The binder covers a surface where helices, strands and loops meet on a Spirochaetia protein, the Activator of Hsp90 ATPase homologue 1/2-like C-terminal domain-containing protein. The binder is a nanobody, numbered sequentially along its chain rather than by an antibody scheme. All structures and binding outcomes here are computed, and none has been measured.

Target sequence: MNENDVVVRKTIEMNREQVFQAWLDTASMAKWFCPIPGGRSEVQCDASVGGQFKIDMIAPDGDTVPHWGIYKTIDPHELLEFTWNSPNASDTVVRIEFKAVNDGTELTLIHSGLDTEKGRNGHRDGWTSILERLSESLVAVG

Starting nanobody: DVQLQESGGGLVQAGGSLRLSCAASGSIDDFLIIGWWRQAPGKEREFVARINSRGSIKLADSVKGRFTISIDSAENTLALQMNRLKPEDTAVYYCFAFDFAAYWGQGTQVTVSS

In silico complex, binder last:
């Protein structure tokens, strides 16, 4: 873990299998994988190593911001790693570690390759918002 | 880190005009979306207008033909020209920007009297 990595950590009151699966389930991602207030996503993914994904983040005004990449590592329930590209990120890497804890899953997201402090700060805030939405999307399971 | 500051709000009679400005601490040309939202008392925040990184402009149907959005790159500001104002335009107007994080200004009050 390097000094210039963005690191965001969130504990979610849900088992690892469900937290992990939300990152590969396009219907789930459409609901939470957008940091824009009131926004949503349209998601396409080939959930295999070397598979491609596209996440179009859609603002409430209908404007879209494209994000895309390739899955590098898929270790079920433990680790997900993929490249991350957008109009303001080029050939960056996101690594997500899922650890079981007493009351759920500790998710650690590590985003490497963002070259500027401004880009790192924006992505830290954006991932924090996305992880909050993920947690909210999963919490209502009785 | 990114700071947005609105100015230009105030009280105006129906049919009048106001020009809002939003100053950004970072380069305004670096945002993927930049625009204006508003919130009337007791209502949810609603979209008004935006410019995206491709230069495309969108306006809410309720303000089309009356409001104009523009960027002054030399001054590093976003502007909203509001003409033929109606009492229904009364709201706090917020500058909004997005670069994977969402940023909001503190807002400026616009009040349109009948």
């Amino acid at each position: 873990m390097n000094e210039n990595d963005v690191v965001v950590r969130k504990t979610i009151e849900m088992n690892r299998e469900q937290v992990f699966q939300a990152w590969l389930d396009t219907a789930s991602m459409a609901k939470w994988f957008c940091p824009i207030p009131g926004g949503r996503s349209e998601v396409q993914c080939d959930a295999s190593v070397g598979g491609q994904f596209k996440i179009d983040m859609i603002a409430p005004d209908g404007d879209t911001v494209p994000h895309w990449g390739i899955y590098k590592t898929i270790d079920p329930h433990e680790l997900l790693e993929f490249t991350w590209n957008s109009p303001n990120a080029s050939d960056t890497v996101v690594r997500i570690e899922f650890k079981a804890v007493n009351d759920g899953t500790e998710l650690t997201l590590i985003h490497s390759g963002l070259d500027t402090e401004k880009g790192r700060n924006g992505h830290r805030d954006g991932w924090t918002s996305i992880l909050e939405r993920l947690s909210e999307s999963l919490v209502a399971v009785g | 880190d990114v700071q947005l500051q609105e100015s230009g709000g105030g009280l105006v009679q129906a049919g009048g005009s106001l020009r809002l400005s939003c100053a950004a601490s970072g380069s305004i040309d670096d945002f993927l979306i930049i625009g204006w939202w508003r919130q009337a008392p007791g209502k949810e925040r609603e979209f008004v207008a935006r410019i995206n990184s491709r230069g495309s402009i969108k306006l809410a149907d309720s303000v089309k033909g009356r409001f104009t959005i523009s960027i002054d790159s030399a001054e590093n500001t976003l502007a909203l020209q509001m003409n033929r104002l109606k009492p229904e335009d009364t709201a706090v107007y917020y500058c909004f920007a997005f670069d994977f994080a969402a940023y909001w200004g503190q807002g400026t009050q616009v009040t349109v009297s009948s």

At the start, the binder's CDR3 loop sets F100 among the target's M57, H67, W84, H123, G126, W127 and I130, while CDR2 faces the target's acidic D61 and D63. Each mutant is made from, and compared with, the working design, meaning the best so far. Mutations always refer to the binder.

## Mutant 1

What does D29→S/A101→G do, in CDR1 and CDR3?

Result: Predicted binding is about the same, and neither mutation is kept. Position 29 has no steady contact either way. A101 rests against the target's G122 and D125, whereas glycine forms a backbone-to-backbone hydrogen bond with G122. Binder D99 gains a salt bridge to target K118, but binder W37 loses target P60.

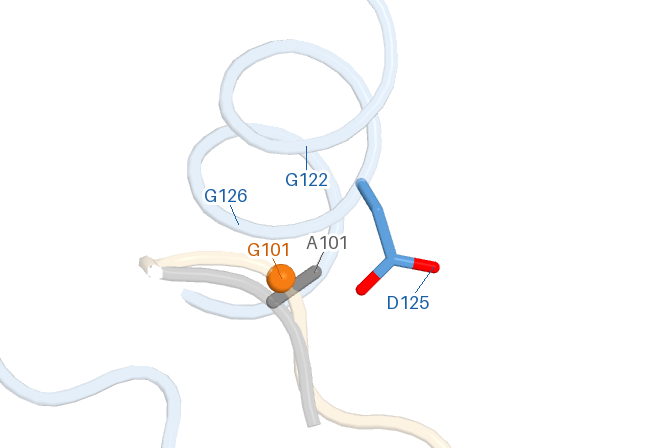
A101→G near target G122, D125 and G126, with the old side chain gray, the new one orange and target residues blue. Throughout, dashed lines are the polar contacts of just the one model drawn; only those that persist from model to model count as bonds in the text.

## Mutant 2

What if R50→E reverses a charge in CDR2?

Result: The mutant is predicted to bind far more weakly. R50 forms salt bridges with the target's D61 and D63. Glutamate probably repels both, and no reliable bound arrangement emerges.

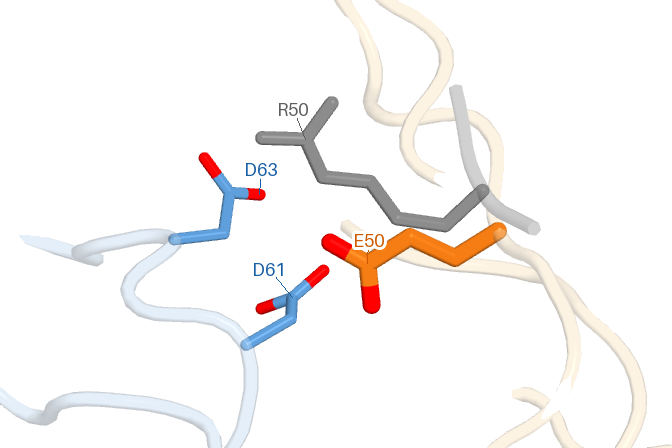
R50→E beside target D61 and D63.

## Mutant 3

How does the uncharged R50→V fare?

Result: It comes out behind in the prediction. Valine cannot form salt bridges and only grazes target D63. Binder K58 also loses its hydrogen bond to the backbone of target D61.

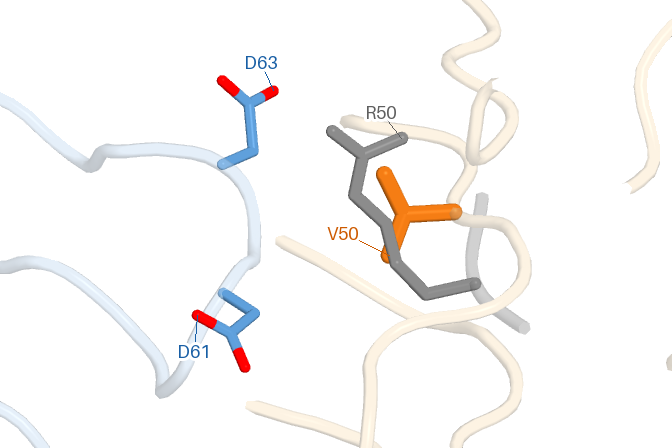
R50→V beside target D61 and D63.

## Mutant 4

What comes of S53→K in CDR2?

Result: Predicted binding hardly changes, so serine stays. It has no steady contact, and lysine merely brushes target P87.

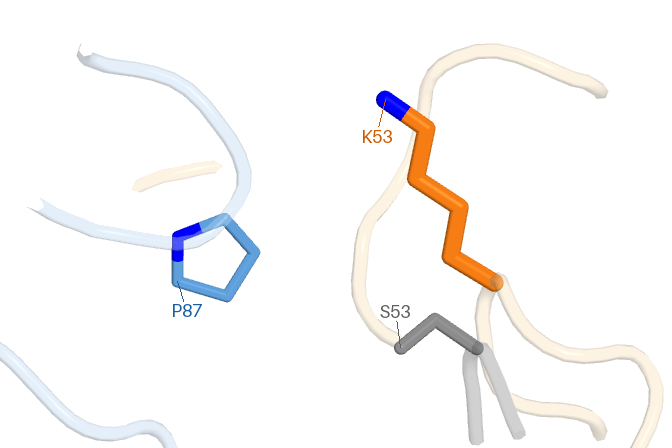
S53→K near target P87.

## Mutant 5

What does F96→M/D99→L do to CDR3?

Result: The pair is predicted to weaken binding greatly. Methionine loses F96's faint contact with target I36. Leucine keeps the backbone hydrogen bond to target N88 and lies against N88 and K118, while binder A101 loses target G122. Aspartate may suit the positive K118 better, but the contacts do not explain so large a drop or show which mutation causes it.

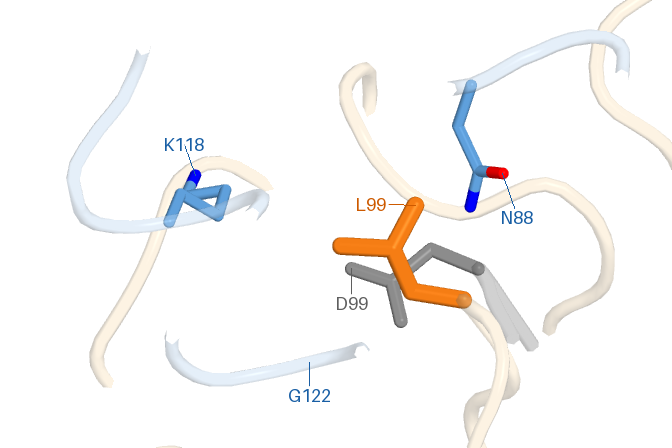
D99→L near target N88, K118 and G122.

## Mutant 6

How does A101→L play out in CDR3?

Result: This is expected to be a much weaker binder, and it cannot be placed reliably on the target. Alanine already touches the target helix at G122 and D125, so leucine probably lacks room.

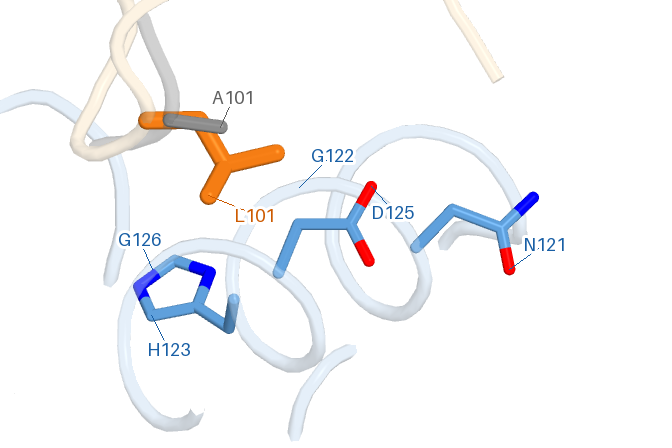
A101→L beside target N121, G122, H123, D125 and G126.

## Mutant 7

What happens with R50→N/Y103→W, in CDR2 and CDR3?

Result: The prediction is roughly level, and the pair is set aside. Asparagine replaces the salt bridges with a hydrogen bond to target D61, while binder K58 gains a salt bridge to target D63, perhaps compensating. Position 103 trades a faint contact with target G122 for one with D125. The two effects cannot be separated.

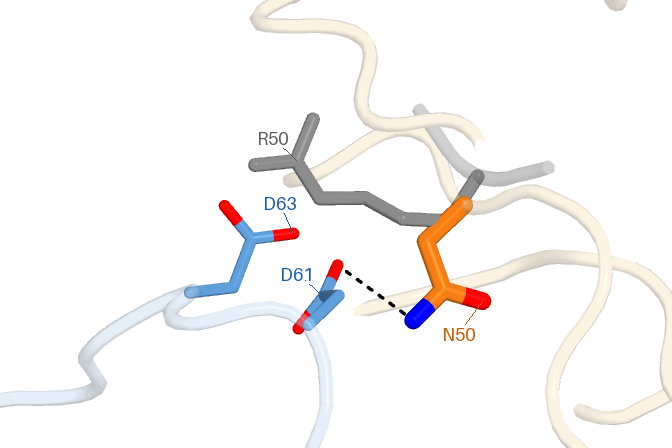
R50→N beside target D61 and D63.

## Mutant 8

What does A101→G do alone?

Result: It is predicted to bind more tightly and becomes the working design. Losing the methyl group seems to let CDR3 settle against the target helix: G101 hydrogen-bonds backbone to backbone with G122, and the backbone of binder A102 bonds to D125. Binder W37 again loses target P60. The comparison with mutant 1 suggests that D29→S offset the gain there, though its contacts do not say why.

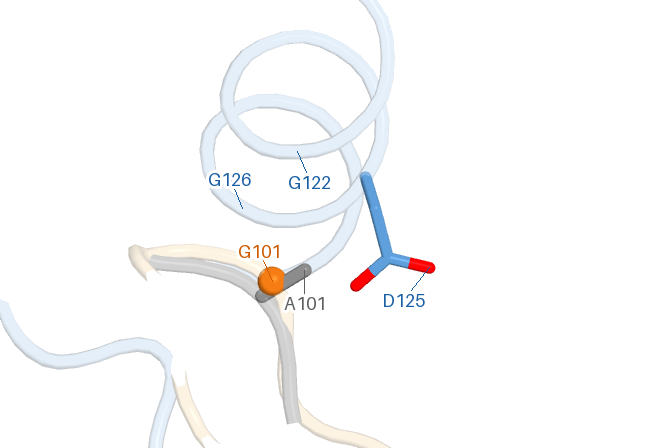
A101→G beside target G122, D125 and G126.

## Mutant 9

What follows from I33→A in CDR1?

Result: The mutant comes out ahead in the prediction and is carried forward. Isoleucine lies against target D63 and V65, while alanine only skims D63. Binder R50 loses its salt bridge to D63 and binder F98 loses V65, but binder F96 and A102 gain contact with target P37. Less bulk may let the nanobody sit more comfortably.

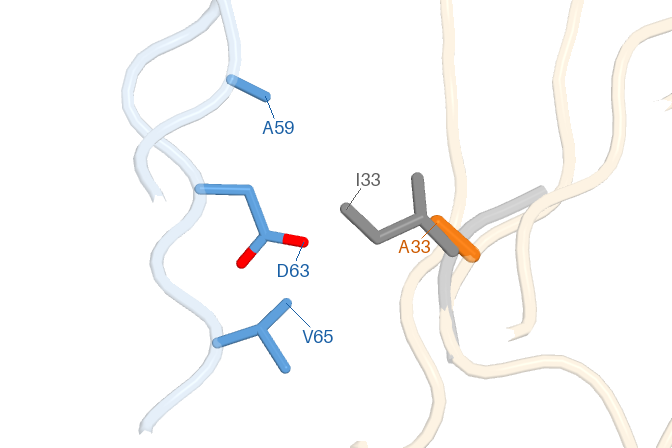
I33→A near target A59, D63 and V65.

## Mutant 10

How does S53→D fare in CDR2?

Result: Predicted binding is essentially unchanged, and the mutation is not kept. Neither serine nor aspartate makes steady contact with the target.

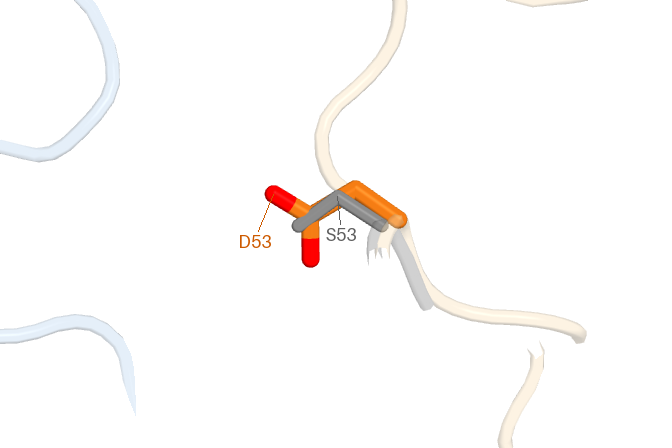
S53→D, with no target residue close enough to be drawn.

## Mutant 11

What does A33→Y/G101→A do, in CDR1 and CDR3?

Result: The pair falls far behind in the prediction. Tyrosine reaches target A59, D61 and D63 and hydrogen-bonds to D61. Alanine again rests on target G122 and D125, and the backbone hydrogen bonds from binder positions 101 and 102 disappear. Both mutations add bulk where removing it helped, so either or both could be responsible.

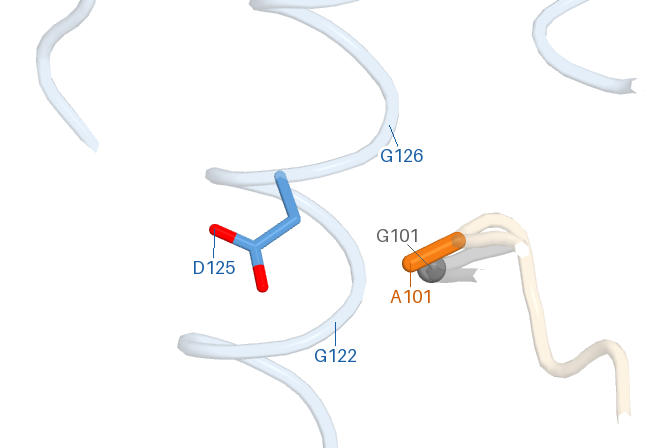
G101→A beside target G122, D125 and G126.

## Mutant 12

What about R50→Q in CDR2?

Result: It is predicted to weaken binding sharply, leaving no dependable model of the complex. Glutamine cannot replace arginine's remaining salt bridge to target D61. Charge may not be the whole story, since asparagine was tolerated alongside Y103→W in an earlier background.

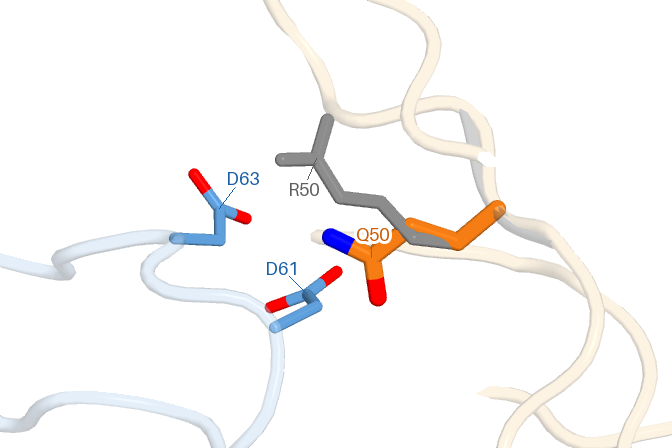
R50→Q, laid onto the earlier design's pose, beside target D61 and D63.

## Mutant 13

What does the isomer swap L32→I do in CDR1?

Result: A weaker binder is expected. Leucine touches target N88, whereas isoleucine touches V65 instead. Branching closer to the backbone may make for a poorer fit.

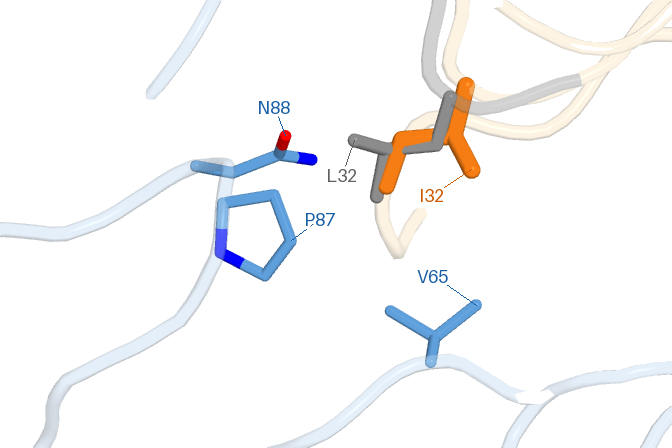
L32→I near target V65, P87 and N88.

## Mutant 14

How does F100→L fare in CDR3?

Result: The mutant is predicted to bind much more weakly, with no trustworthy placement. F100 fills a largely hydrophobic pocket formed by target P35, M57, H67, W84, H123, G126, W127 and I130. Leucine is also hydrophobic but probably cannot match the ring's size and flat shape.

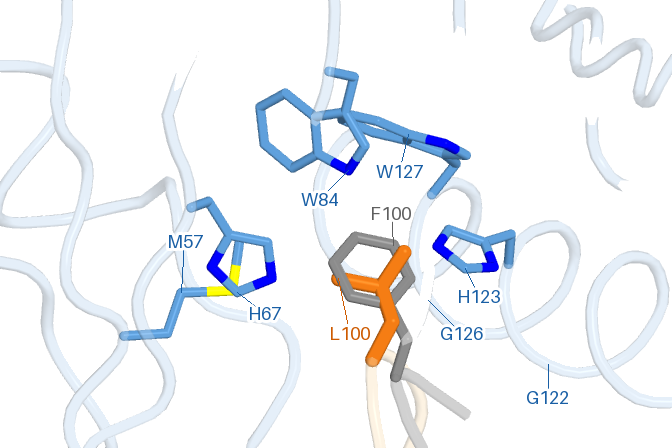
F100→L among target M57, H67, W84, H123 and W127.

## Mutant 15

What happens with F96→L/F100→H in CDR3?

Result: The pair comes out far behind in the prediction and yields no reliable complex. F96 had touched target P37, and F100 had filled the pocket. Histidine's smaller, polar ring may suit that pocket poorly, but F96→L could contribute too.

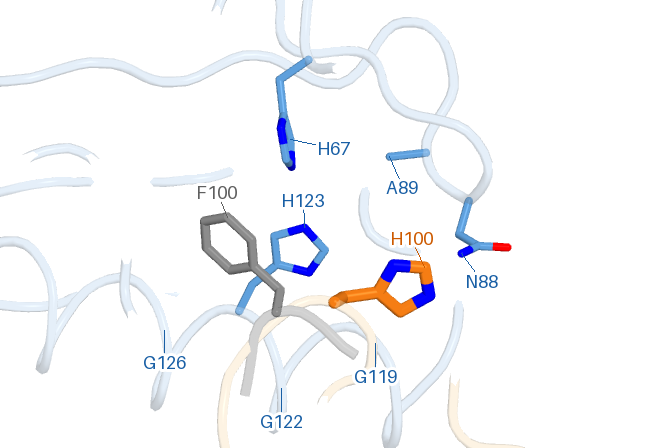
F100→H near target H67, N88, G122, H123 and G126.

## Mutant 16

What does D29→F/A102→Y do, in CDR1 and CDR3?

Result: The pair is predicted to strengthen binding, and both mutations are kept. Tyrosine covers target I36 as well as P37, though alanine's backbone hydrogen bond to D125 is gone. Binder Y103 now bonds to D125, binder F98 regains target V65, and binder F96 loses P37. Position 29 still has no steady contact. Tyrosine's broader nonpolar contact is a plausible cause, but neither mutation is tested alone.

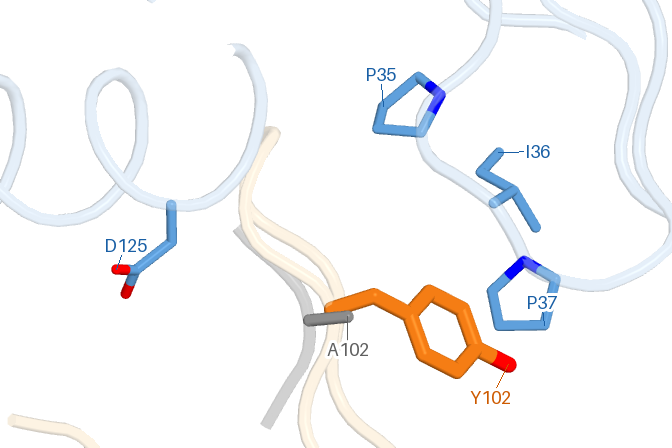
A102→Y near target P35, I36, P37 and D125.

## The final design

The best design carries D29→F/I33→A/A101→G/A102→Y. It is predicted to bind far more tightly than the starting nanobody, with a confidently modelled interface.

Final sequence: DVQLQESGGGLVQAGGSLRLSCAASGSIFDFLAIGWWRQAPGKEREFVARINSRGSIKLADSVKGRFTISIDSAENTLALQMNRLKPEDTAVYYCFAFDFGYYWGQGTQVTVSS

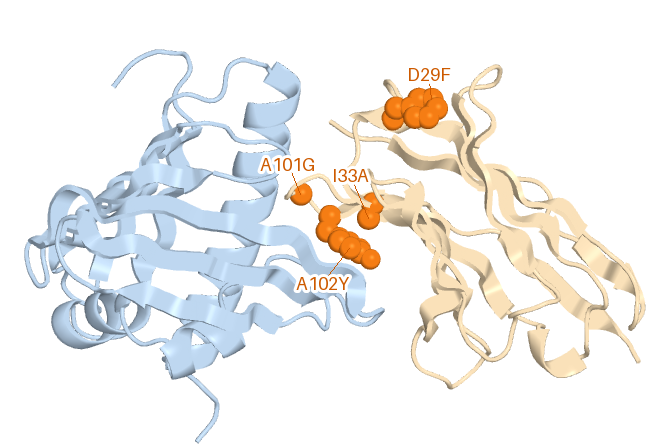
The whole final complex, with the target pale blue, the binder pale orange and side chains that differ from the start as orange spheres.

## What does this target want?

The predictions favor a CDR3 anchored by phenylalanine at binder position 100, in the pocket around target W84 and W127. Next to it they favor glycine at 101, which lets the backbone bond to target G122. Binder F98 and Y102 cover the target's nonpolar P35–P37 loop, although Y102's benefit is seen only together with F29. Polar contacts complete this side, with binder D99 meeting target N88 and K118, and binder Y103 meeting D125.

At the target's acidic D61 and D63, the predictions favor arginine at binder position 50, with N52 and K58 supplying hydrogen bonds. In CDR1 they favor leucine at 32 and a small side chain at 33. Position 53 is indifferent to either charge tried.

They argue against bulk at 101, leucine at 100, isoleucine at 32, and glutamate, valine or glutamine at 50. Replacing F96 or D99 is also suspect, though these are changed only in pairs. More contact is not always favored: two of the predicted gains come from making a side chain smaller.